# Side-chain changes in a minibinder against the lysine N-acyltransferase MbtK

A lysine on a helix of the target sets a positive charge beside an exposed β-strand. The target is the lysine N-acyltransferase MbtK from Nocardioidaceae, and the binder is a 64-residue miniprotein. Nothing here is measured: the structures are predicted, and each effect on binding reflects how a model judges the interface.

Target sequence: MALTTPVLTIRDLAPSADIDLLCSWLQDDRARFWGMVEKPREEIEEIYTWLQEQPHLAAYIVEIDGDPVAMFQTWDPEVDELGTFYDRRPGDLGIHLFLADSPARKGQTKTVIDFFFETVIAKTGARRVVVEPDASNEASIVRLNDYGFKLGPVVQLPHKVAQYAFLDLS

Starting binder: SLKEFLLKLADSTVKNDKLKAKFKELITKNDFEVRVNDKDIAYVFVVDDDGRKFVFMFDLKELQ

Backbone model:
Amino acid sequence: MALTTPVLTIRDLAPSADIDLLCSWLQDDRARFWGMVEKPREEIEEIYTWLQEQPHLAAYIVEIDGDPVAMFQTWDPEVDELGTFYDRRPGDLGIHLFLADSPARKGQTKTVIDFFFETVIAKTGARRVVVEPDASNEASIVRLNDYGFKLGPVVQLPHKVAQYAFLDLS
Amino acid sequence: SLKEFLLKLADSTVKNDKLKAKFKELITKNDFEVRVNDKDIAYVFVVDDDGRKFVFMFDLKELQ
């Protein structure tokens, strides 16, 4: 008999092919901290097409049995302005994460994040992972802390007050 | 062969027909790397013709 265990995949974002998915996630108030609720479809596609052209940025889709459940992004603290607002270390890698409100993701949050770390992050050689959610995004901060991120400085950025947090990978 | 094993693994574990077909196409047409961890979780790394990266995770303990 065939096994019924779900299959996880992670793949590069394909902005044109994934545009309906991106709109469904980012134009929803649940994603308000991503700042794209009011952006038209064409602008969202343009932003992510631009992103995939940048060697210091990347975006990934995680799927459970073919159902998209999360988007992860990486950014380089040595290149990105976000890296200028904290005490940067060699081997730092920045990330952003979007976790969809999908039935497939229920009870799978740690599994999905672990999968991203064991696949994408592990191949980068990163020694520490950096996040900077909006300080008012309490749900995200709790989730990151529960996963093992240690809260760092609260920083006034040009567009938000950010709660920097760090996960050592050693 | 490892490819033959992966094709059979896909037939037995991947329920989504589109995902199954995509996986089979990828590993048939492209070089791939397999890593198995100490918990018998297999990660299959493959890059398509356009340079897009895919990783599939399978739990080998669930085979049979």

Binder strand 3 pairs with the target strand through backbone hydrogen bonds from K53, V55 and M57 to target D12, I10 and L8. On strand 2, Y43 meets target F115, E118 and T119, while F45 lies against the lysine, K123, which also forms a salt bridge with binder E33. Each round makes one change to the incumbent, the best design so far.

## Round 1: F56E

F56E is predicted to diminish binding sharply. On strand 3, F56 rests against target T9, whereas the glutamate variant cannot be placed reliably. A charge is probably a poor substitute for a ring covering the paired strands. F56 stays.

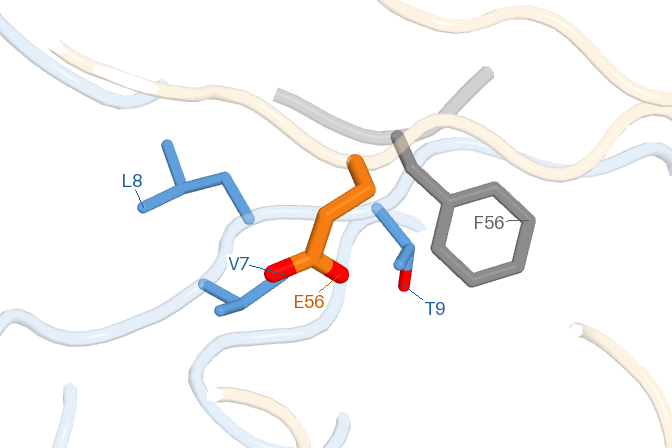
F56E laid onto the earlier pose, with the old side chain gray, the new one orange and target V7, L8 and T9 blue. Here and below, any dashes link polar atoms that lie close in one sampled model; the discussion ignores those that don't recur across predictions.

## Round 2: R52E

R52E is expected to hurt. R52, on strand 3, only grazes target D12 and A14, yet with glutamate the binding mode becomes uncertain. An acid near D12 may be unfavorable, and the incumbent stands.

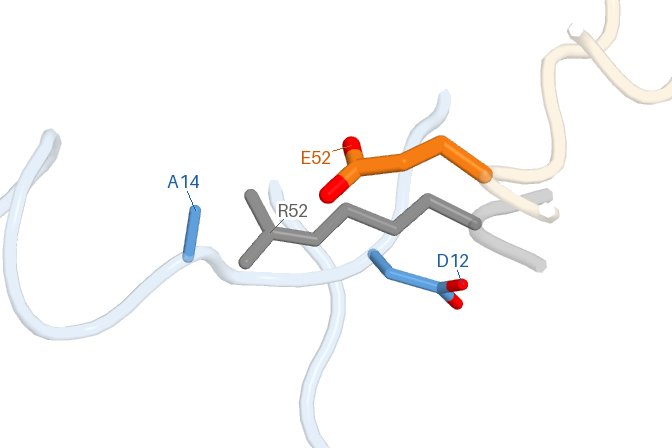
R52E beside target D12 and A14.

## Round 3: R35E

R35E is predicted to boost binding greatly. The arginine on strand 1 has no lasting target contact, but glutamate forms a salt bridge with target K123. The gain plausibly comes from offering that lysine an opposite charge in place of a like one. E35 is carried forward.

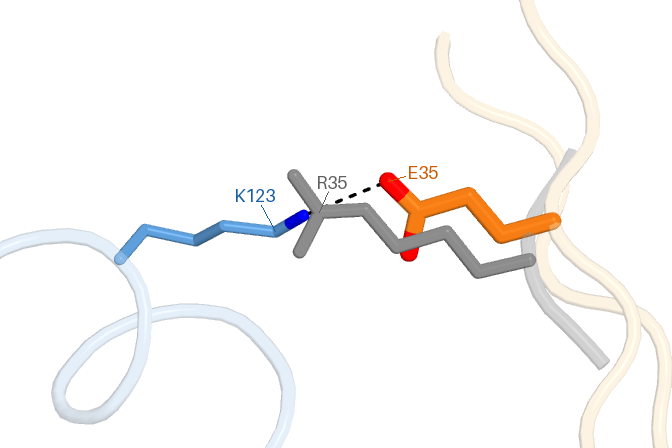
R35E with target K123.

## Round 4: L19I

With L19I, predicted binding is greatly reduced. From helix 2, leucine nestles against target V7, D65 and G66, while the isoleucine variant finds no dependable placement. The two are equal in size, so shape is the likely issue, as isoleucine branches closer to the backbone. L19 stays.

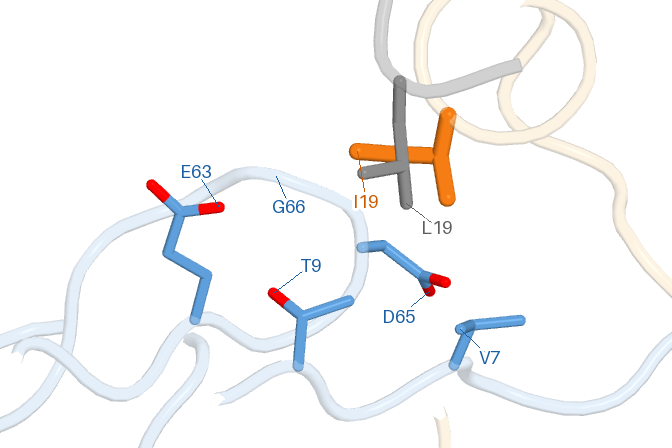
L19I among target V7, T9, E63, D65 and G66.

## Round 5: M57I

M57I is expected to hurt badly. Methionine pairs its backbone with target L8 and lays its side chain against L8 and F115. With isoleucine, the model is unsure where the binder sits. A long, flexible chain may be needed to reach both the target's strand and its helix, and M57 is kept.

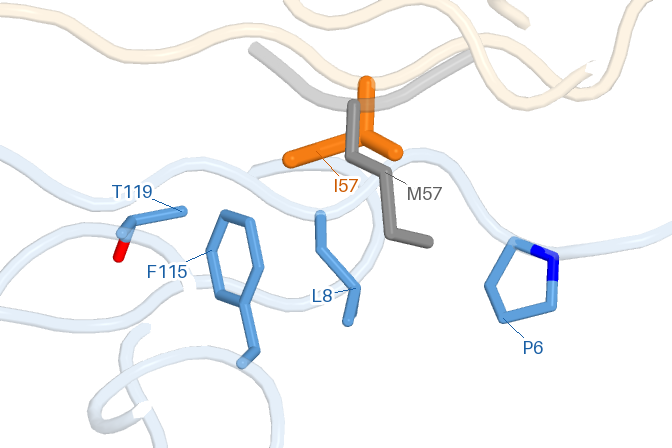
M57I laid onto the earlier pose, with target P6, L8, F115 and T119.

## Round 6: F54W

Predicted binding is improved by F54W. Phenylalanine at this strand 3 position contacts target R11, while tryptophan spans both T9 and R11, and binder R52 now settles against target D12. The broader ring probably helps by covering more of the strand. W54 joins the incumbent.

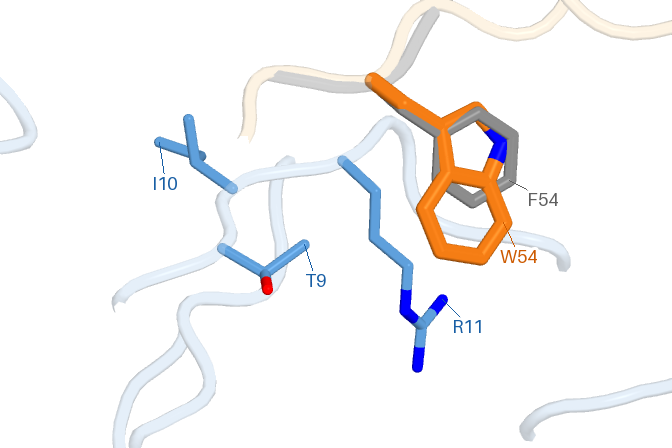
F54W with target T9, I10 and R11.

## Round 7: F56W

F56W is predicted to diminish binding. Tryptophan adds target V7 to the existing T9 contact, but binder W54 loses T9. Binder N16 also loses its hydrogen bond to the target D65 backbone, and K53 its salt bridge with target D12. Neighboring tryptophans may crowd each other and shift the interface. F56 stays.

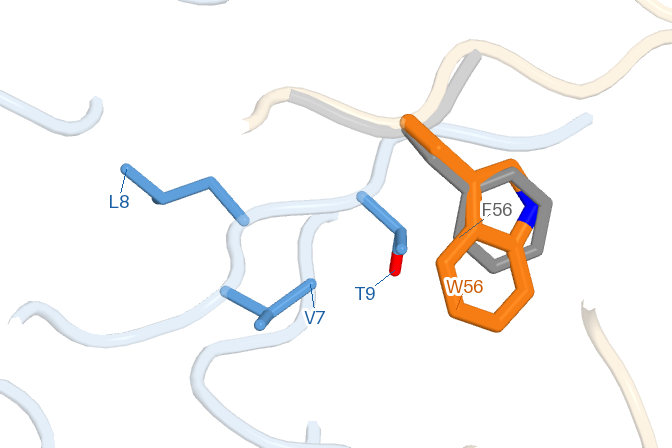
F56W with target V7, L8 and T9.

## Round 8: L19H

L19H is expected to hurt. Histidine keeps leucine's contacts with target D65 and G66 and hydrogen-bonds to T9 and the G66 backbone. However, it gives up V7, and binder N16 loses its bond to D65. The new polar contacts apparently do not make up for leucine's fit, and the change is dropped.

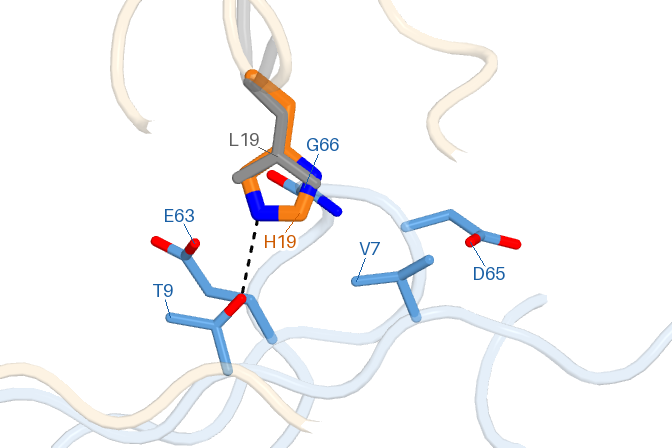
L19H among target V7, T9, E63, D65 and G66.

## Round 9: R52E

On the incumbent carrying E35 and W54, R52E greatly reduces predicted binding. Arginine now lies against target D12 and A14. Glutamate keeps only D12 and brings its own negative charge close to that acid, which suggests repulsion. R52 stays.

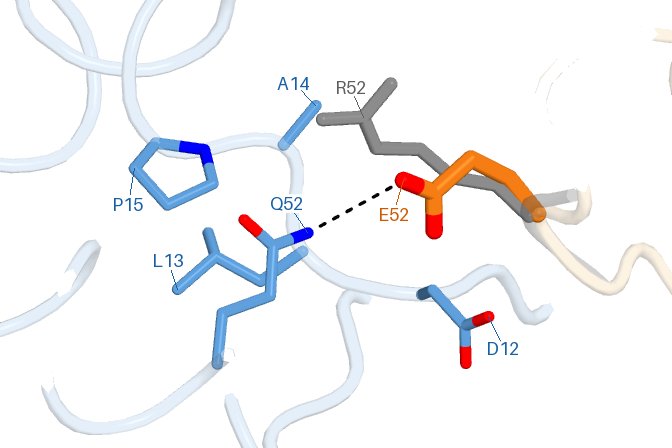
R52E with target D12, L13, A14, P15 and Q52.

## Round 10: E62D

E62D is expected to help. In the binder's C-terminal loop, glutamate touches target T4 and hydrogen-bonds to the backbone and side chain of T5. Aspartate keeps all of this and also fits against T5, perhaps because its shorter chain draws the loop closer. D62 is carried forward.

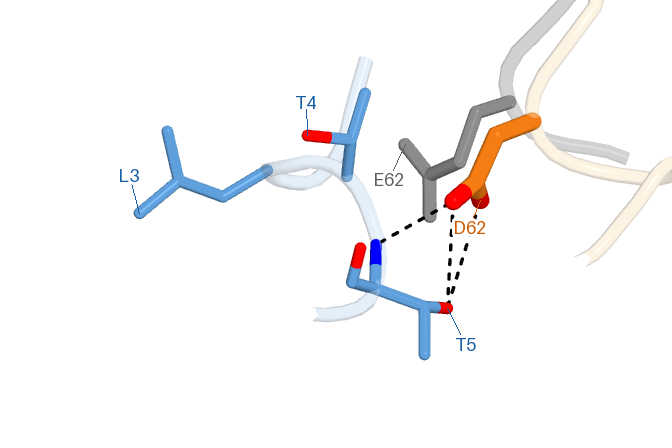
E62D beside target L3, T4 and T5.

## Round 11: F45Y

F45Y leaves predicted binding essentially unchanged. Either ring on strand 2 lies against target K123, and the added hydroxyl finds no new partner on the target. The incumbent keeps F45.

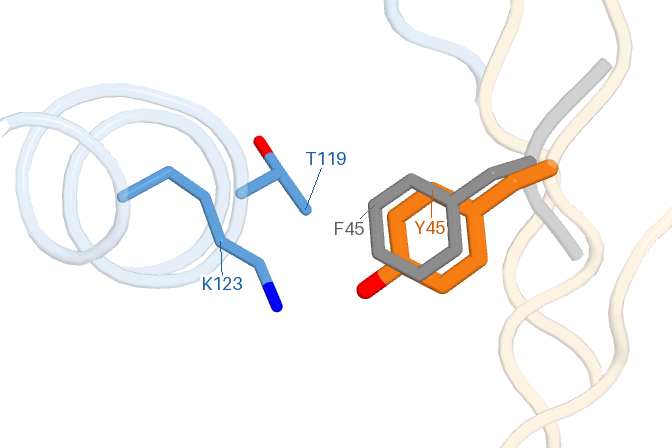
F45Y with target T119 and K123.

## Round 12: R52E

With D62 in place, R52E is predicted to diminish binding sharply. Glutamate retains arginine's contact with target D12 but loses A14, while binder L19 picks up target V7. Charge mismatch near D12 remains a plausible cause, though these contacts do not show it directly. R52 stays.

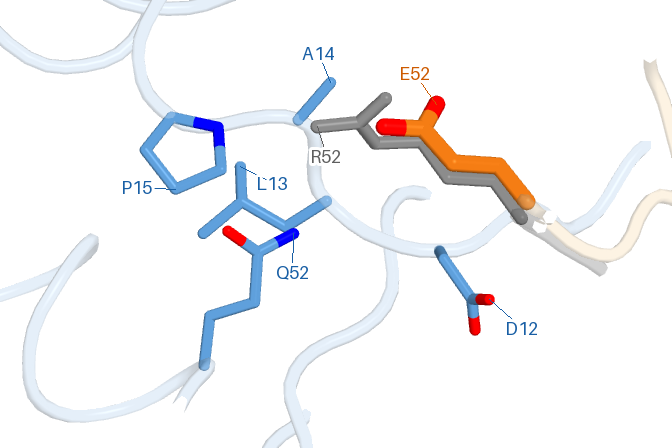
R52E near target D12, L13, A14, P15 and Q52.

## Round 13: W54I

Predicted binding is reduced by W54I. Isoleucine holds target R11 but no longer reaches T9. Binder L19 loses target G66, R52 and K53 loosen around target D12, and binder K22 approaches the like charge of R11. A broad ring seems to help seat this whole region, and W54 is kept.

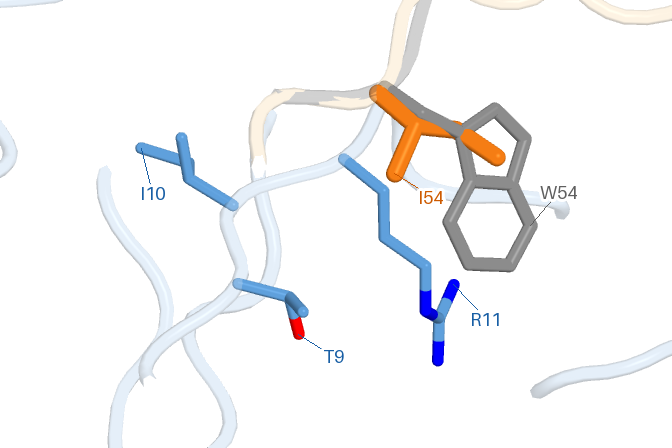
W54I with target T9, I10 and R11.

## Round 14: F45D

F45D is expected to make little difference. Aspartate replaces the ring's contact with target K123 by a salt bridge, and binder L19 gains target V7. Meanwhile, binder E35 loses its bridge to K123, and K53 its bridge to target D12. Gains and losses may simply cancel. The incumbent stands.

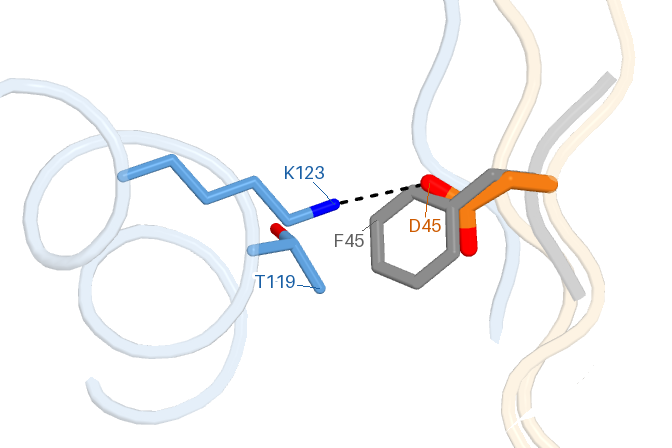
F45D with target T119 and K123.

## Round 15: F58Q

F58Q is expected to hurt severely. The ring on strand 3 sits against target V7, which glutamine hardly reaches. Binder D62 also fits less closely against target T5, although binder K15 gains a contact with T4. Losing the nonpolar cover over V7 is the likely cost. F58 stays.

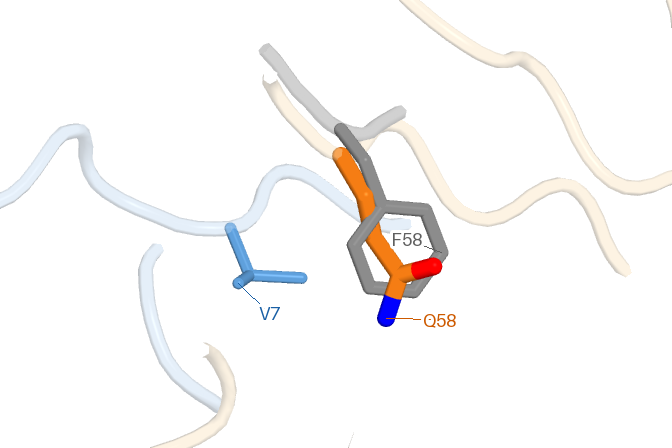
F58Q with target V7.

## Round 16: D62L

D62L is predicted to diminish binding. Leucine still touches target T5, but aspartate's hydrogen bonds to it and the contact with T4 are gone. This position appears to need a hydrogen-bond acceptor, and D62 is kept.

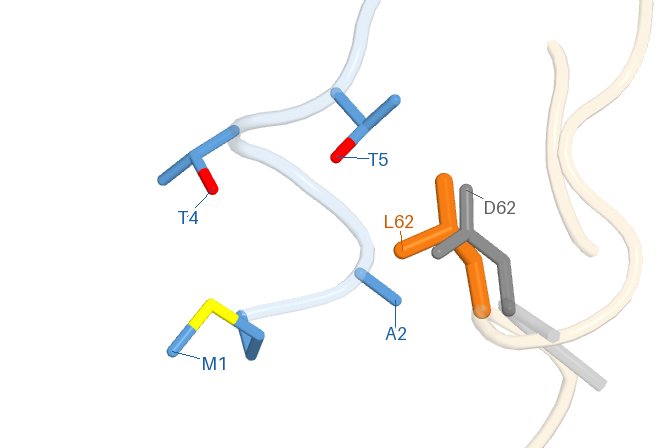
D62L with target M1, A2, T4 and T5.

## The design with R35E, F54W and E62D

The best design of the series carries R35E, F54W and E62D, and its predicted binding is greatly improved over the start. Its interface is modelled with confidence. Here binder D59 also hydrogen-bonds to target T5, and E35 is the salt-bridge partner of target K123 in place of E33.

Final binder: SLKEFLLKLADSTVKNDKLKAKFKELITKNDFEVEVNDKDIAYVFVVDDDGRKWVFMFDLKDLQ

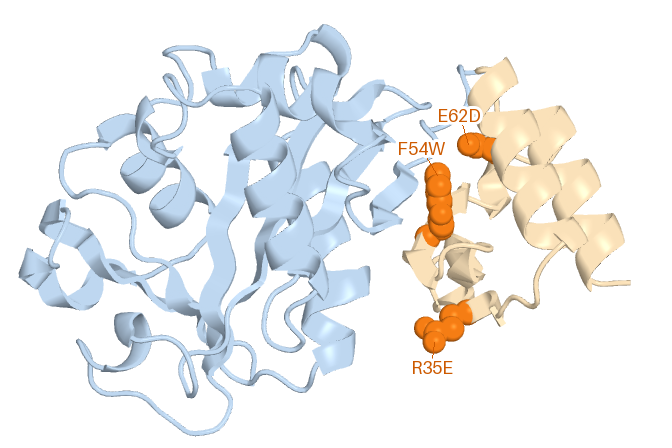
The whole final complex, with the target pale blue, the binder pale orange and the side chains that differ from the start as orange spheres.

## What this target wants from a binder

The predictions favor a binder strand whose backbone pairs with target L8, I10 and D12 and whose large side chains cover the pairing. That means tryptophan at binder position 54 over target T9 and R11, phenylalanines at 56 and 58 over T9 and V7, and methionine at 57 reaching L8 and F115. Leucine at 19 fits the target loop at D65 and G66. Binder Y43, K53 and V55 also line the interface, but their preferences are untested.

Around this core, the predictions favor glutamate at 35 facing target K123, arginine at 52 beside target D12, and a short acid at 62 bonding to target T5. Position 45 is tolerant, with phenylalanine, tyrosine and aspartate faring about equally.

The changes to avoid, as modelled, are glutamate at 52 or 56, glutamine at 58, isoleucine at 19, 54 or 57, and leucine at 62. Tryptophan at 56 beside W54 and histidine at 19 are also expected to hurt: each makes new contacts of its own while others are lost elsewhere in the interface.